The surface this nanobody covers is mostly one exposed loop, rich in threonine, beside short stretches of strand that offer alanines and a tyrosine. Such a patch presents backbone groups for hydrogen bonding and small side chains to rest against. It belongs to a Bradyrhizobium spike base protein of the RCAP_Rcc01079 family.

Target sequence: MAPRPGAALRGDTTGIRSAAAVDISSTDATLTNITRGLYVGVSGNVVVQFSDDADSATVTLKNLVAGVWHPIQVQKIIKSGTTATDIVAGY

Starting nanobody: QVQLQESGGGLVQAGGSLRLSCAASEHSDSIGGMGWFRQAPGKEREFVAAIIYGGGSTYYADSVKGRFTISRDNAKRTQYLQMSSLKPEDTAVYYCAAVRRGRNILSESEYTYWGQGTQVTVSS

Modelled complex:
Amino acid sequence: MAPRPGAALRGDTTGIRSAAAVDISSTDATLTNITRGLYVGVSGNVVVQFSDDADSATVTLKNLVAGVWHPIQVQKIIKSGTTATDIVAGY
Amino acid sequence: QVQLQESGGGLVQAGGSLRLSCAASEHSDSIGGMGWFRQAPGKEREFVAAIIYGGGSTYYADSVKGRFTISRDNAKRTQYLQMSSLKPEDTAVYYCAAVRRGRNILSESEYTYWGQGTQVTVSS
């Protein structure tokens, strides 16, 4: 099975070079690219699908700390279960 | 600036097939995917199908799953919507659209470039 598109190569340490706000107010977000990082302005839970996980697999990251970039590679952010706000995807 | 041009619309009988094409005027590294939307008279525009460029993942509205197939010819900067088993409720103006990298492929409001639309009419 081919790797998911946009995933960073192992050992990539370059910082965030672009970003976009994530709006999950009405639907899940299925991003065109795998994030290099995720930011939240208000801490809380974030339900995500990581780049290497199966299409239906999700994981809840509980109590994600606000105000920092988390170096995670995700393609989806799921509305149900996500309580953090001011979410920003970085690339 | 990317310009999108749809073609292939027309009149078809119920149960028939059509293939829509969407050609981009130029290559742009900022485009992350392409989608099709449709608007029937008196209704809001709705998502139909989309394809992510970076691996070819495809997405479909429930109303068209199993009947429509989106595909892409990267070398020709063209994407296609193969429509089969057409129904009168598929009658609409179909719009091709492009979304920037890092945006939500399912969110109409995040699409930046839009074609002018092509009419598809399915007679009963």

All structures and binding outcomes here come from computation, not measurement. Residues are numbered sequentially along each chain, without an antibody numbering scheme.

At the start, the nanobody's third binding loop, CDR3, runs along the target loop, pairing backbone to backbone with target Thr30 and Thr32, while CDR2 leans on the same threonines. Each mutant is made from the best design so far, called the working design, and compared with it.

Q: What happens with phenylalanine in place of Arg103 and aspartate in place of Leu106, both in CDR3?

A: Predicted binding is weaker, and the starting design stays. Arg103 lies against target Ala20 and pairs its backbone with target Thr32, while Leu106 rests on target Thr30. The mutant cannot be placed reliably on the target. A charge where a nonpolar side chain met the threonine may be costly, but this pair does not separate the two mutations.

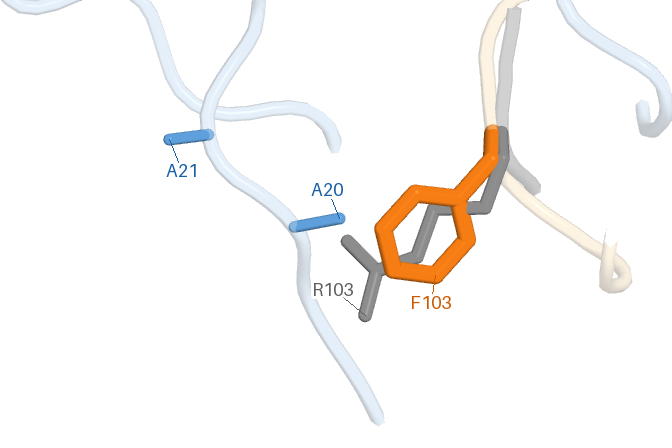
Phenylalanine in place of Arg103, with the old side chain gray, the new one orange, and target Ala20 and Ala21 blue. Throughout, dashed lines are the polar contacts of just the one model drawn; the discussion ignores those that don't recur across predictions.

Q: How does leucine in place of Gly55, in CDR2, fare?

A: It comes out ahead in the prediction and joins the working design. The glycine only grazes target Pro5, whereas leucine reaches target Arg4, Pro5, Ile34 and Gln75. Binder Tyr59 also gains a hydrogen bond to that glutamine. The likely benefit is that a nonpolar side chain covers surface that glycine leaves open.

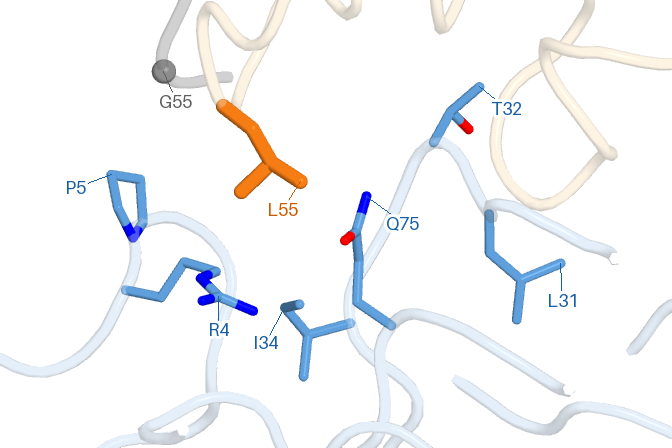
Leucine in place of Gly55, with target Arg4, Pro5, Leu31, Thr32, Ile34 and Gln75.

Q: What about isoleucine in place of the new Leu55?

A: Predicted binding is reduced, so leucine stays. Isoleucine keeps the contact with target Pro5 but loses Arg4, Ile34 and Gln75. The two side chains contain the same atoms, which points to shape: isoleucine branches next to the backbone, while leucine carries its fork farther out, apparently where the target can meet it.

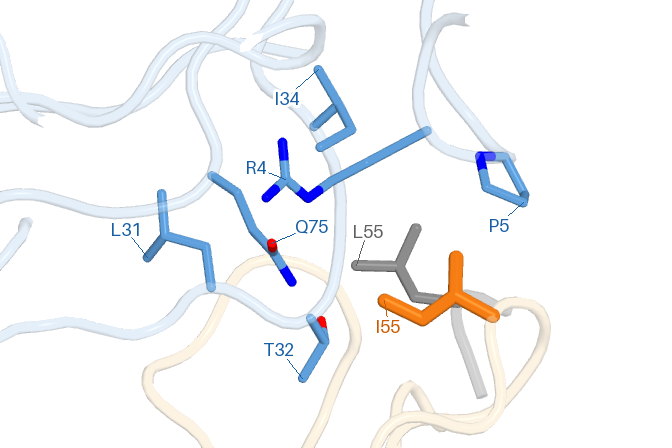
Isoleucine in place of Leu55, with target Arg4, Pro5, Ile34 and Gln75 among the residues shown.

Q: What comes of isoleucine in place of Arg100 together with glutamine in place of Glu110, in CDR3?

A: This mutant falls behind in the prediction and is set aside. Before and after, position 100 only brushes target Thr32, and position 110 only brushes target Asp23. These contacts do not explain the loss.

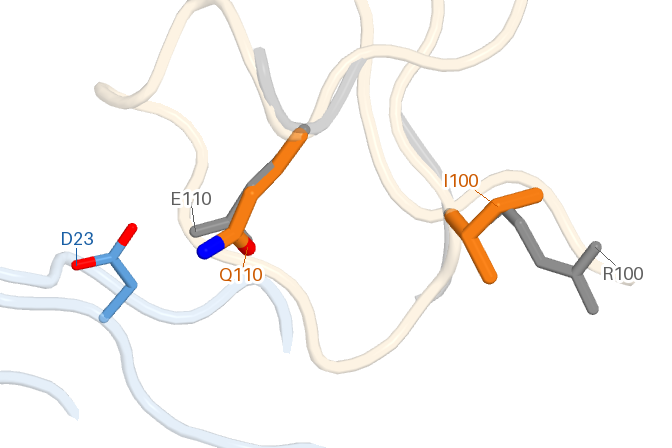
Glutamine in place of Glu110 and isoleucine in place of Arg100, with target Asp23.

Q: How does the design respond to leucine in place of Ile105, in CDR3?

A: With weaker predicted binding, so Ile105 is kept. The backbone hydrogen bond to target Thr30 survives, but where isoleucine lies against both Thr30 and Thr32 of the target, leucine meets only Thr32. Binder Leu55 also loses touch with target Gln75. Here a branch close to the backbone seems useful for spanning the neighbouring threonines.

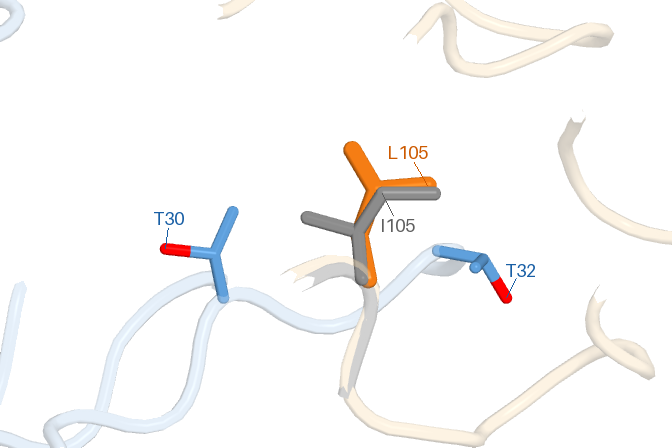
Leucine in place of Ile105, beside target Thr30 and Thr32.

Q: What do tyrosine in place of Gly32, in CDR1, and alanine in place of Ile52, in CDR2, do together?

A: Predicted binding is far weaker, and neither is kept. Binder Gly32 sits at the fringe of target Thr32, and Ile52 presses against that threonine. The mutant has no dependable modelled position. A bulky ring might crowd the site, or alanine might leave a gap, but the effects cannot be told apart.

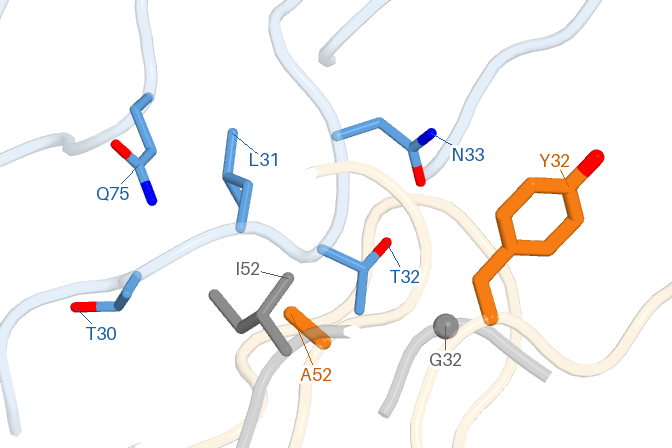
Tyrosine in place of Gly32 and alanine in place of Ile52, with target Thr30 through Asn33 and Gln75.

Q: And serine in place of Ile52, paired with methionine in place of Leu106 in CDR3?

A: Predicted binding is improved, and both mutations enter the working design. Serine exchanges isoleucine's packing on target Thr32 for a hydrogen bond to that residue's backbone. Methionine rests on target Thr30, as leucine did. Elsewhere, binder Leu55 gains target Thr32 and gives up Pro5, and binder Gly102 loses its hydrogen bond to target Asn33. A small hydroxyl plausibly suits exposed backbone, though the credit belongs to the pair.

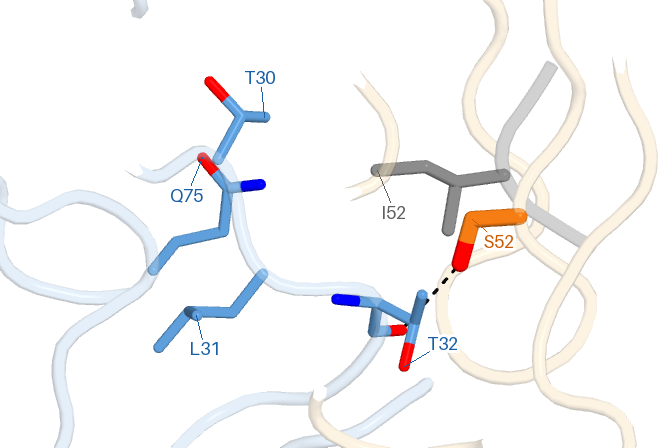
Serine in place of Ile52, with target Thr30, Leu31, Thr32 and Gln75.

Q: What is the effect of threonine in place of Ser52?

A: The mutant comes out behind in the prediction, and serine remains. Threonine also has a hydroxyl, yet it simply lies against target Thr32 without serine's hydrogen bond. Binder Leu55 loses its contacts with target Thr32 and Gln75 as well. The extra methyl group may keep the hydroxyl from lining up with the target backbone.

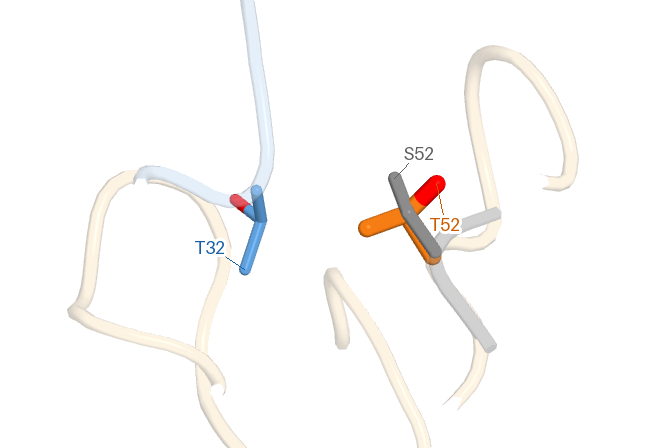
Threonine in place of Ser52, next to target Thr32.

Q: Back in CDR3, what does tyrosine in place of Arg103 do?

A: It makes predicted binding stronger and is carried forward. Tyrosine keeps arginine's contact with target Ala20 and its backbone pairing with target Thr32. A flat ring may sit better on the small alanine, but the contacts show no clear reason for the gain. The only new feature is that binder Glu110 lies near target Asp23, and like charges would not be expected to help.

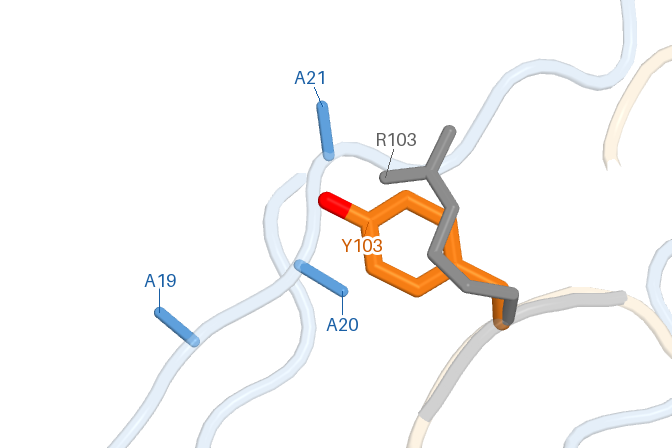
Tyrosine in place of Arg103, with target Ala19, Ala20 and Ala21.

Q: What follows from proline in place of Val99 and glutamine in place of Arg101, in the same loop?

A: Predicted binding is greatly reduced, and the pair is dropped. Position 99 still skims target Thr32, and position 101 still lies against target Asn33. Binder Gly102 regains its hydrogen bond to Asn33, while Leu55 loses target Gln75. These modest shifts hardly account for so large a loss. Proline's constraint on the backbone or the missing positive charge could contribute.

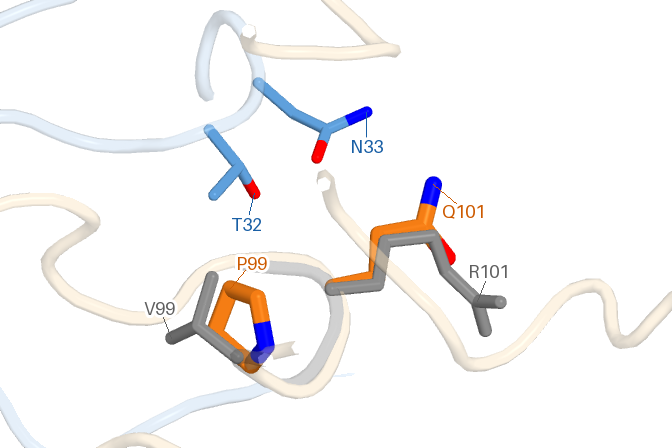
Glutamine in place of Arg101 and proline in place of Val99, with target Thr32 and Asn33.

Q: How about serine in place of Met34, in CDR1?

A: Predicted binding is essentially unchanged, and the working design keeps methionine. Neither side chain makes a lasting contact with the target, which probably explains the indifference.

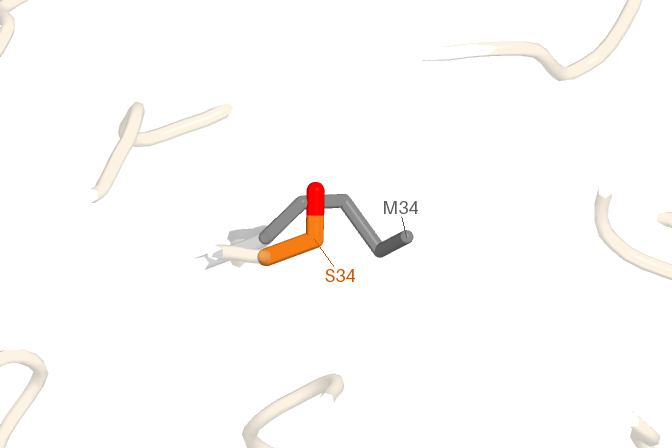
Serine in place of Met34, with no target residue close enough to be drawn.

Q: Where does phenylalanine in place of Tyr103 leave the design?

A: Behind in the prediction, so tyrosine stays. Both rings rest on target Ala20, and the backbone pairing with target Thr32 persists. Tyrosine's hydroxyl therefore seems to matter, although no contact reveals why. Phenylalanine does hold a defined position here, hinting that it was not the sole trouble in the earlier mutant that also carried Asp106.

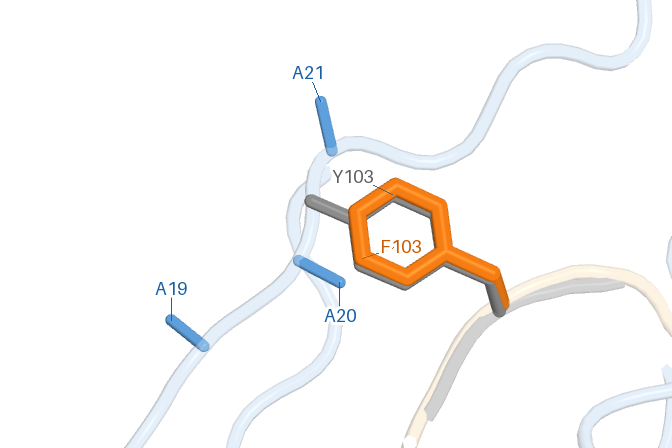
Phenylalanine in place of Tyr103, with target Ala19, Ala20 and Ala21.

Q: What happens with glutamate in place of Gly102, in CDR3?

A: Predicted binding is much weaker, and glycine is retained. Its backbone hydrogen-bonds to target Thr32 and Tyr91, whereas the glutamate mutant yields no trustworthy arrangement of the complex. Glycine can approach closely and adopt backbone angles that other residues resist, and either property could be needed here.

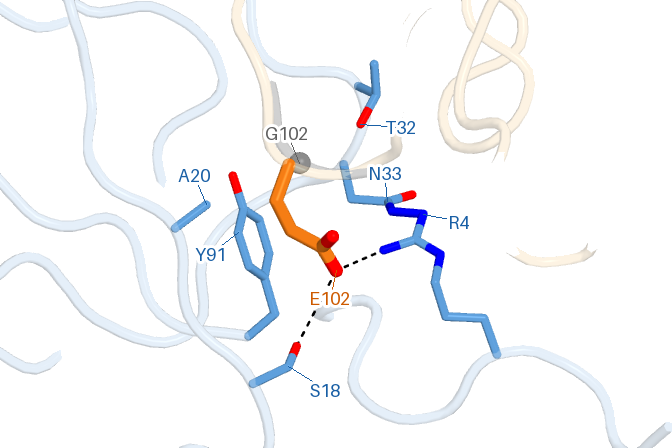
Glutamate in place of Gly102, with target Arg4, Ser18, Ala20, Thr32, Asn33 and Tyr91.

Q: What about serine in place of Gly32, in CDR1, along with serine in place of Gly102?

A: The pair lands far behind in the prediction, and both glycines stay. In the working design, Gly32 lightly touches target Thr32 and Gly102 bonds to target Thr32 and Tyr91. With the serines, the binder's placement becomes uncertain. Even a small side chain may be too much at one of these sites, but this mutant cannot say which.

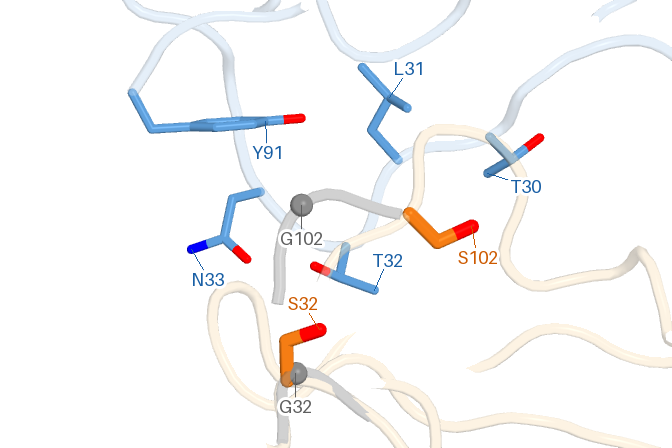
Serine in place of both Gly102 and Gly32, laid onto the earlier design's pose, with target Thr30 through Asn33 and Tyr91.

Q: How does aspartate in place of Gly102 fare on its own?

A: Predicted binding is sharply reduced, and the mutation is discarded. As with glutamate, no reliable complex emerges in which to trace the backbone bonds to target Thr32 and Tyr91. Shortening the acidic side chain offers no rescue, consistent with a need for glycine's size or flexibility, though charge may also play a part.

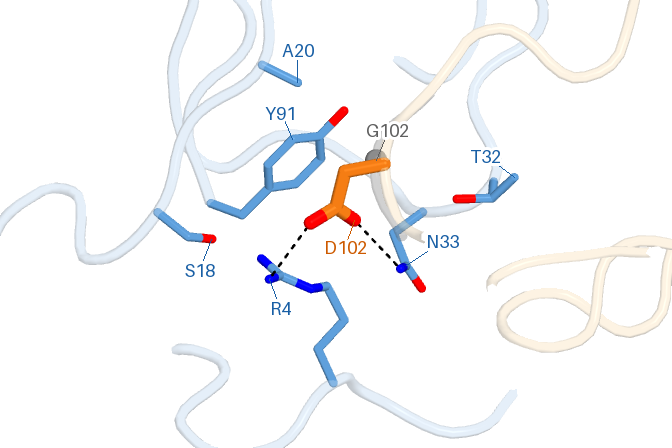
Aspartate in place of Gly102, with target Arg4, Ser18, Ala20, Thr32, Asn33 and Tyr91.

Q: What results from serine in place of Gly102 combined with tyrosine in place of Asn104, also in CDR3?

A: Far weaker predicted binding, leaving the working design as it is. Asn104 hydrogen-bonds to the backbone of target Asp28 and Thr30 and lies against Ala29, and a tyrosine is unlikely to copy that compact amide's bonding. The mutant cannot be positioned with confidence. Since every mutant lacking Gly102 behaves this way, the cost of changing Asn104 itself remains unknown.

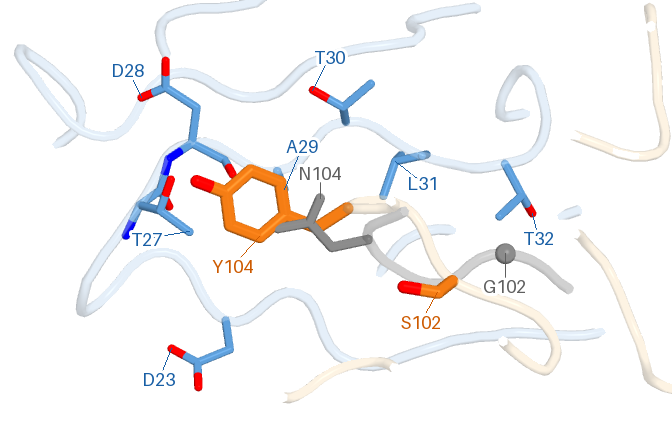
Serine in place of Gly102 and tyrosine in place of Asn104, laid onto the earlier design's pose, with target Asp23 and Thr27 through Thr32.

Q: What does glutamine in place of Met106, in CDR3, bring?

A: A large reduction in predicted binding, so methionine is kept. Glutamine still rests on target Thr30 and even adds a hydrogen bond to it. An amide must shed water to enter an interface, and the new bond may not repay that cost. A preference for nonpolar side chains here would also fit the earlier mutant containing Asp106.

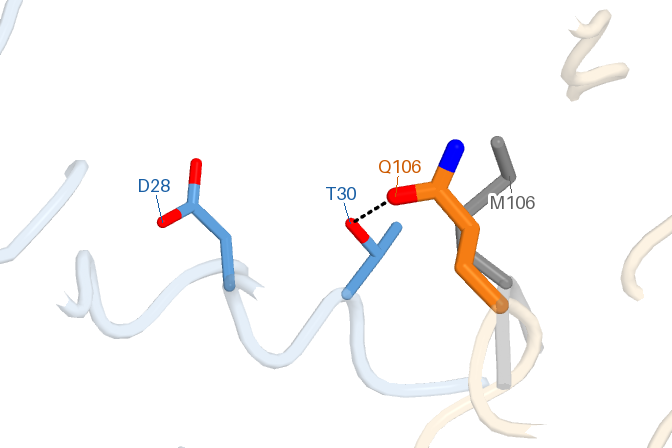
Glutamine in place of Met106, with target Asp28 and Thr30.

Q: What is the result of alanine in place of Tyr59, in CDR2?

A: This mutant comes out far behind in the prediction, and Tyr59 stays. The tyrosine lies against target Thr30 and hydrogen-bonds to target Gln75, while alanine makes no consistent contact. Binder Leu55 loses Gln75 too. The long aromatic side chain appears to bridge the target's loop and a nearby strand, a distance that a methyl group cannot cover.

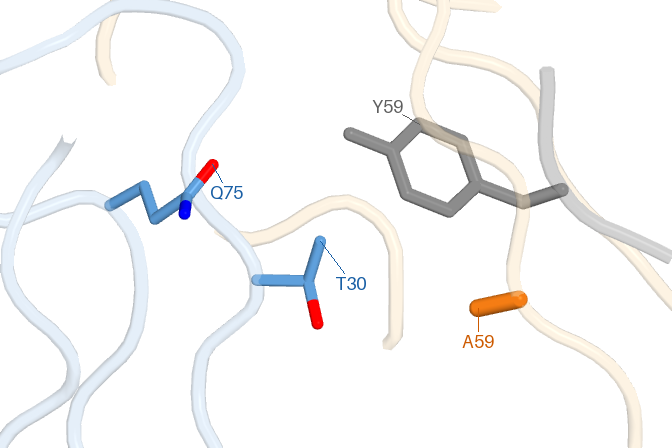
Alanine in place of Tyr59, with target Thr30 and Gln75.

The best design overall has serine in place of Ile52, leucine in place of Gly55, tyrosine in place of Arg103 and methionine in place of Leu106. Its predicted binding is far stronger than that of the starting nanobody, and its interface is modelled with confidence.

Final nanobody: QVQLQESGGGLVQAGGSLRLSCAASEHSDSIGGMGWFRQAPGKEREFVAAISYGLGSTYYADSVKGRFTISRDNAKRTQYLQMSSLKPEDTAVYYCAAVRRGYNIMSESEYTYWGQGTQVTVSS

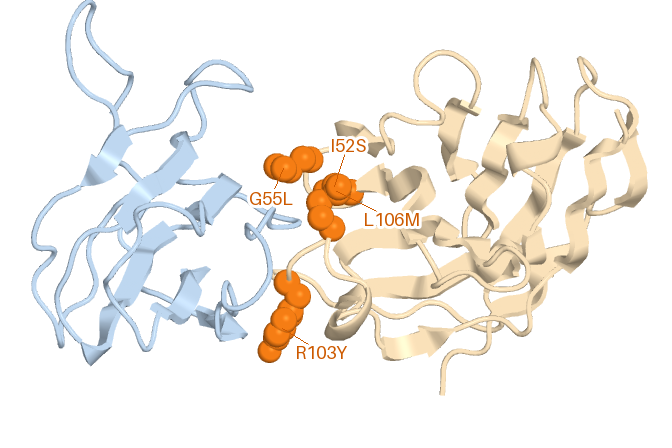
The whole final complex, with the target pale blue, the binder pale orange and the side chains that differ from the start as orange spheres.

For this target, the predictions favor a CDR3 that follows the exposed loop from target Asp28 to Asn33 and satisfies its backbone. Binder Gly102 bonds to target Thr32 and Tyr91, the backbones of Tyr103 and Ile105 pair with target Thr32 and Thr30, and Asn104 bonds to the backbone of target Asp28 and Thr30. Among the side chains tried, they favor tyrosine at 103 over target Ala20, isoleucine at 105 across the threonines, and a nonpolar residue such as methionine at 106. In CDR2, they favor a small hydrogen-bonding serine at 52, leucine at 55 reaching target Ile34 and Gln75, and tyrosine at 59 linking target Thr30 to Gln75.

They argue against replacing Gly102, trimming Tyr59 or putting a polar side chain at 106. Binder Gly32, Val99, Arg100, Arg101, Asn104 and Glu110 are changed only in pairs that fall behind, so keeping them is prudent, though their individual importance is unresolved. Even close chemical relatives deserve caution: at binder positions 52, 55, 103 and 105, adding a methyl, moving a branch or removing a hydroxyl is enough to weaken predicted binding.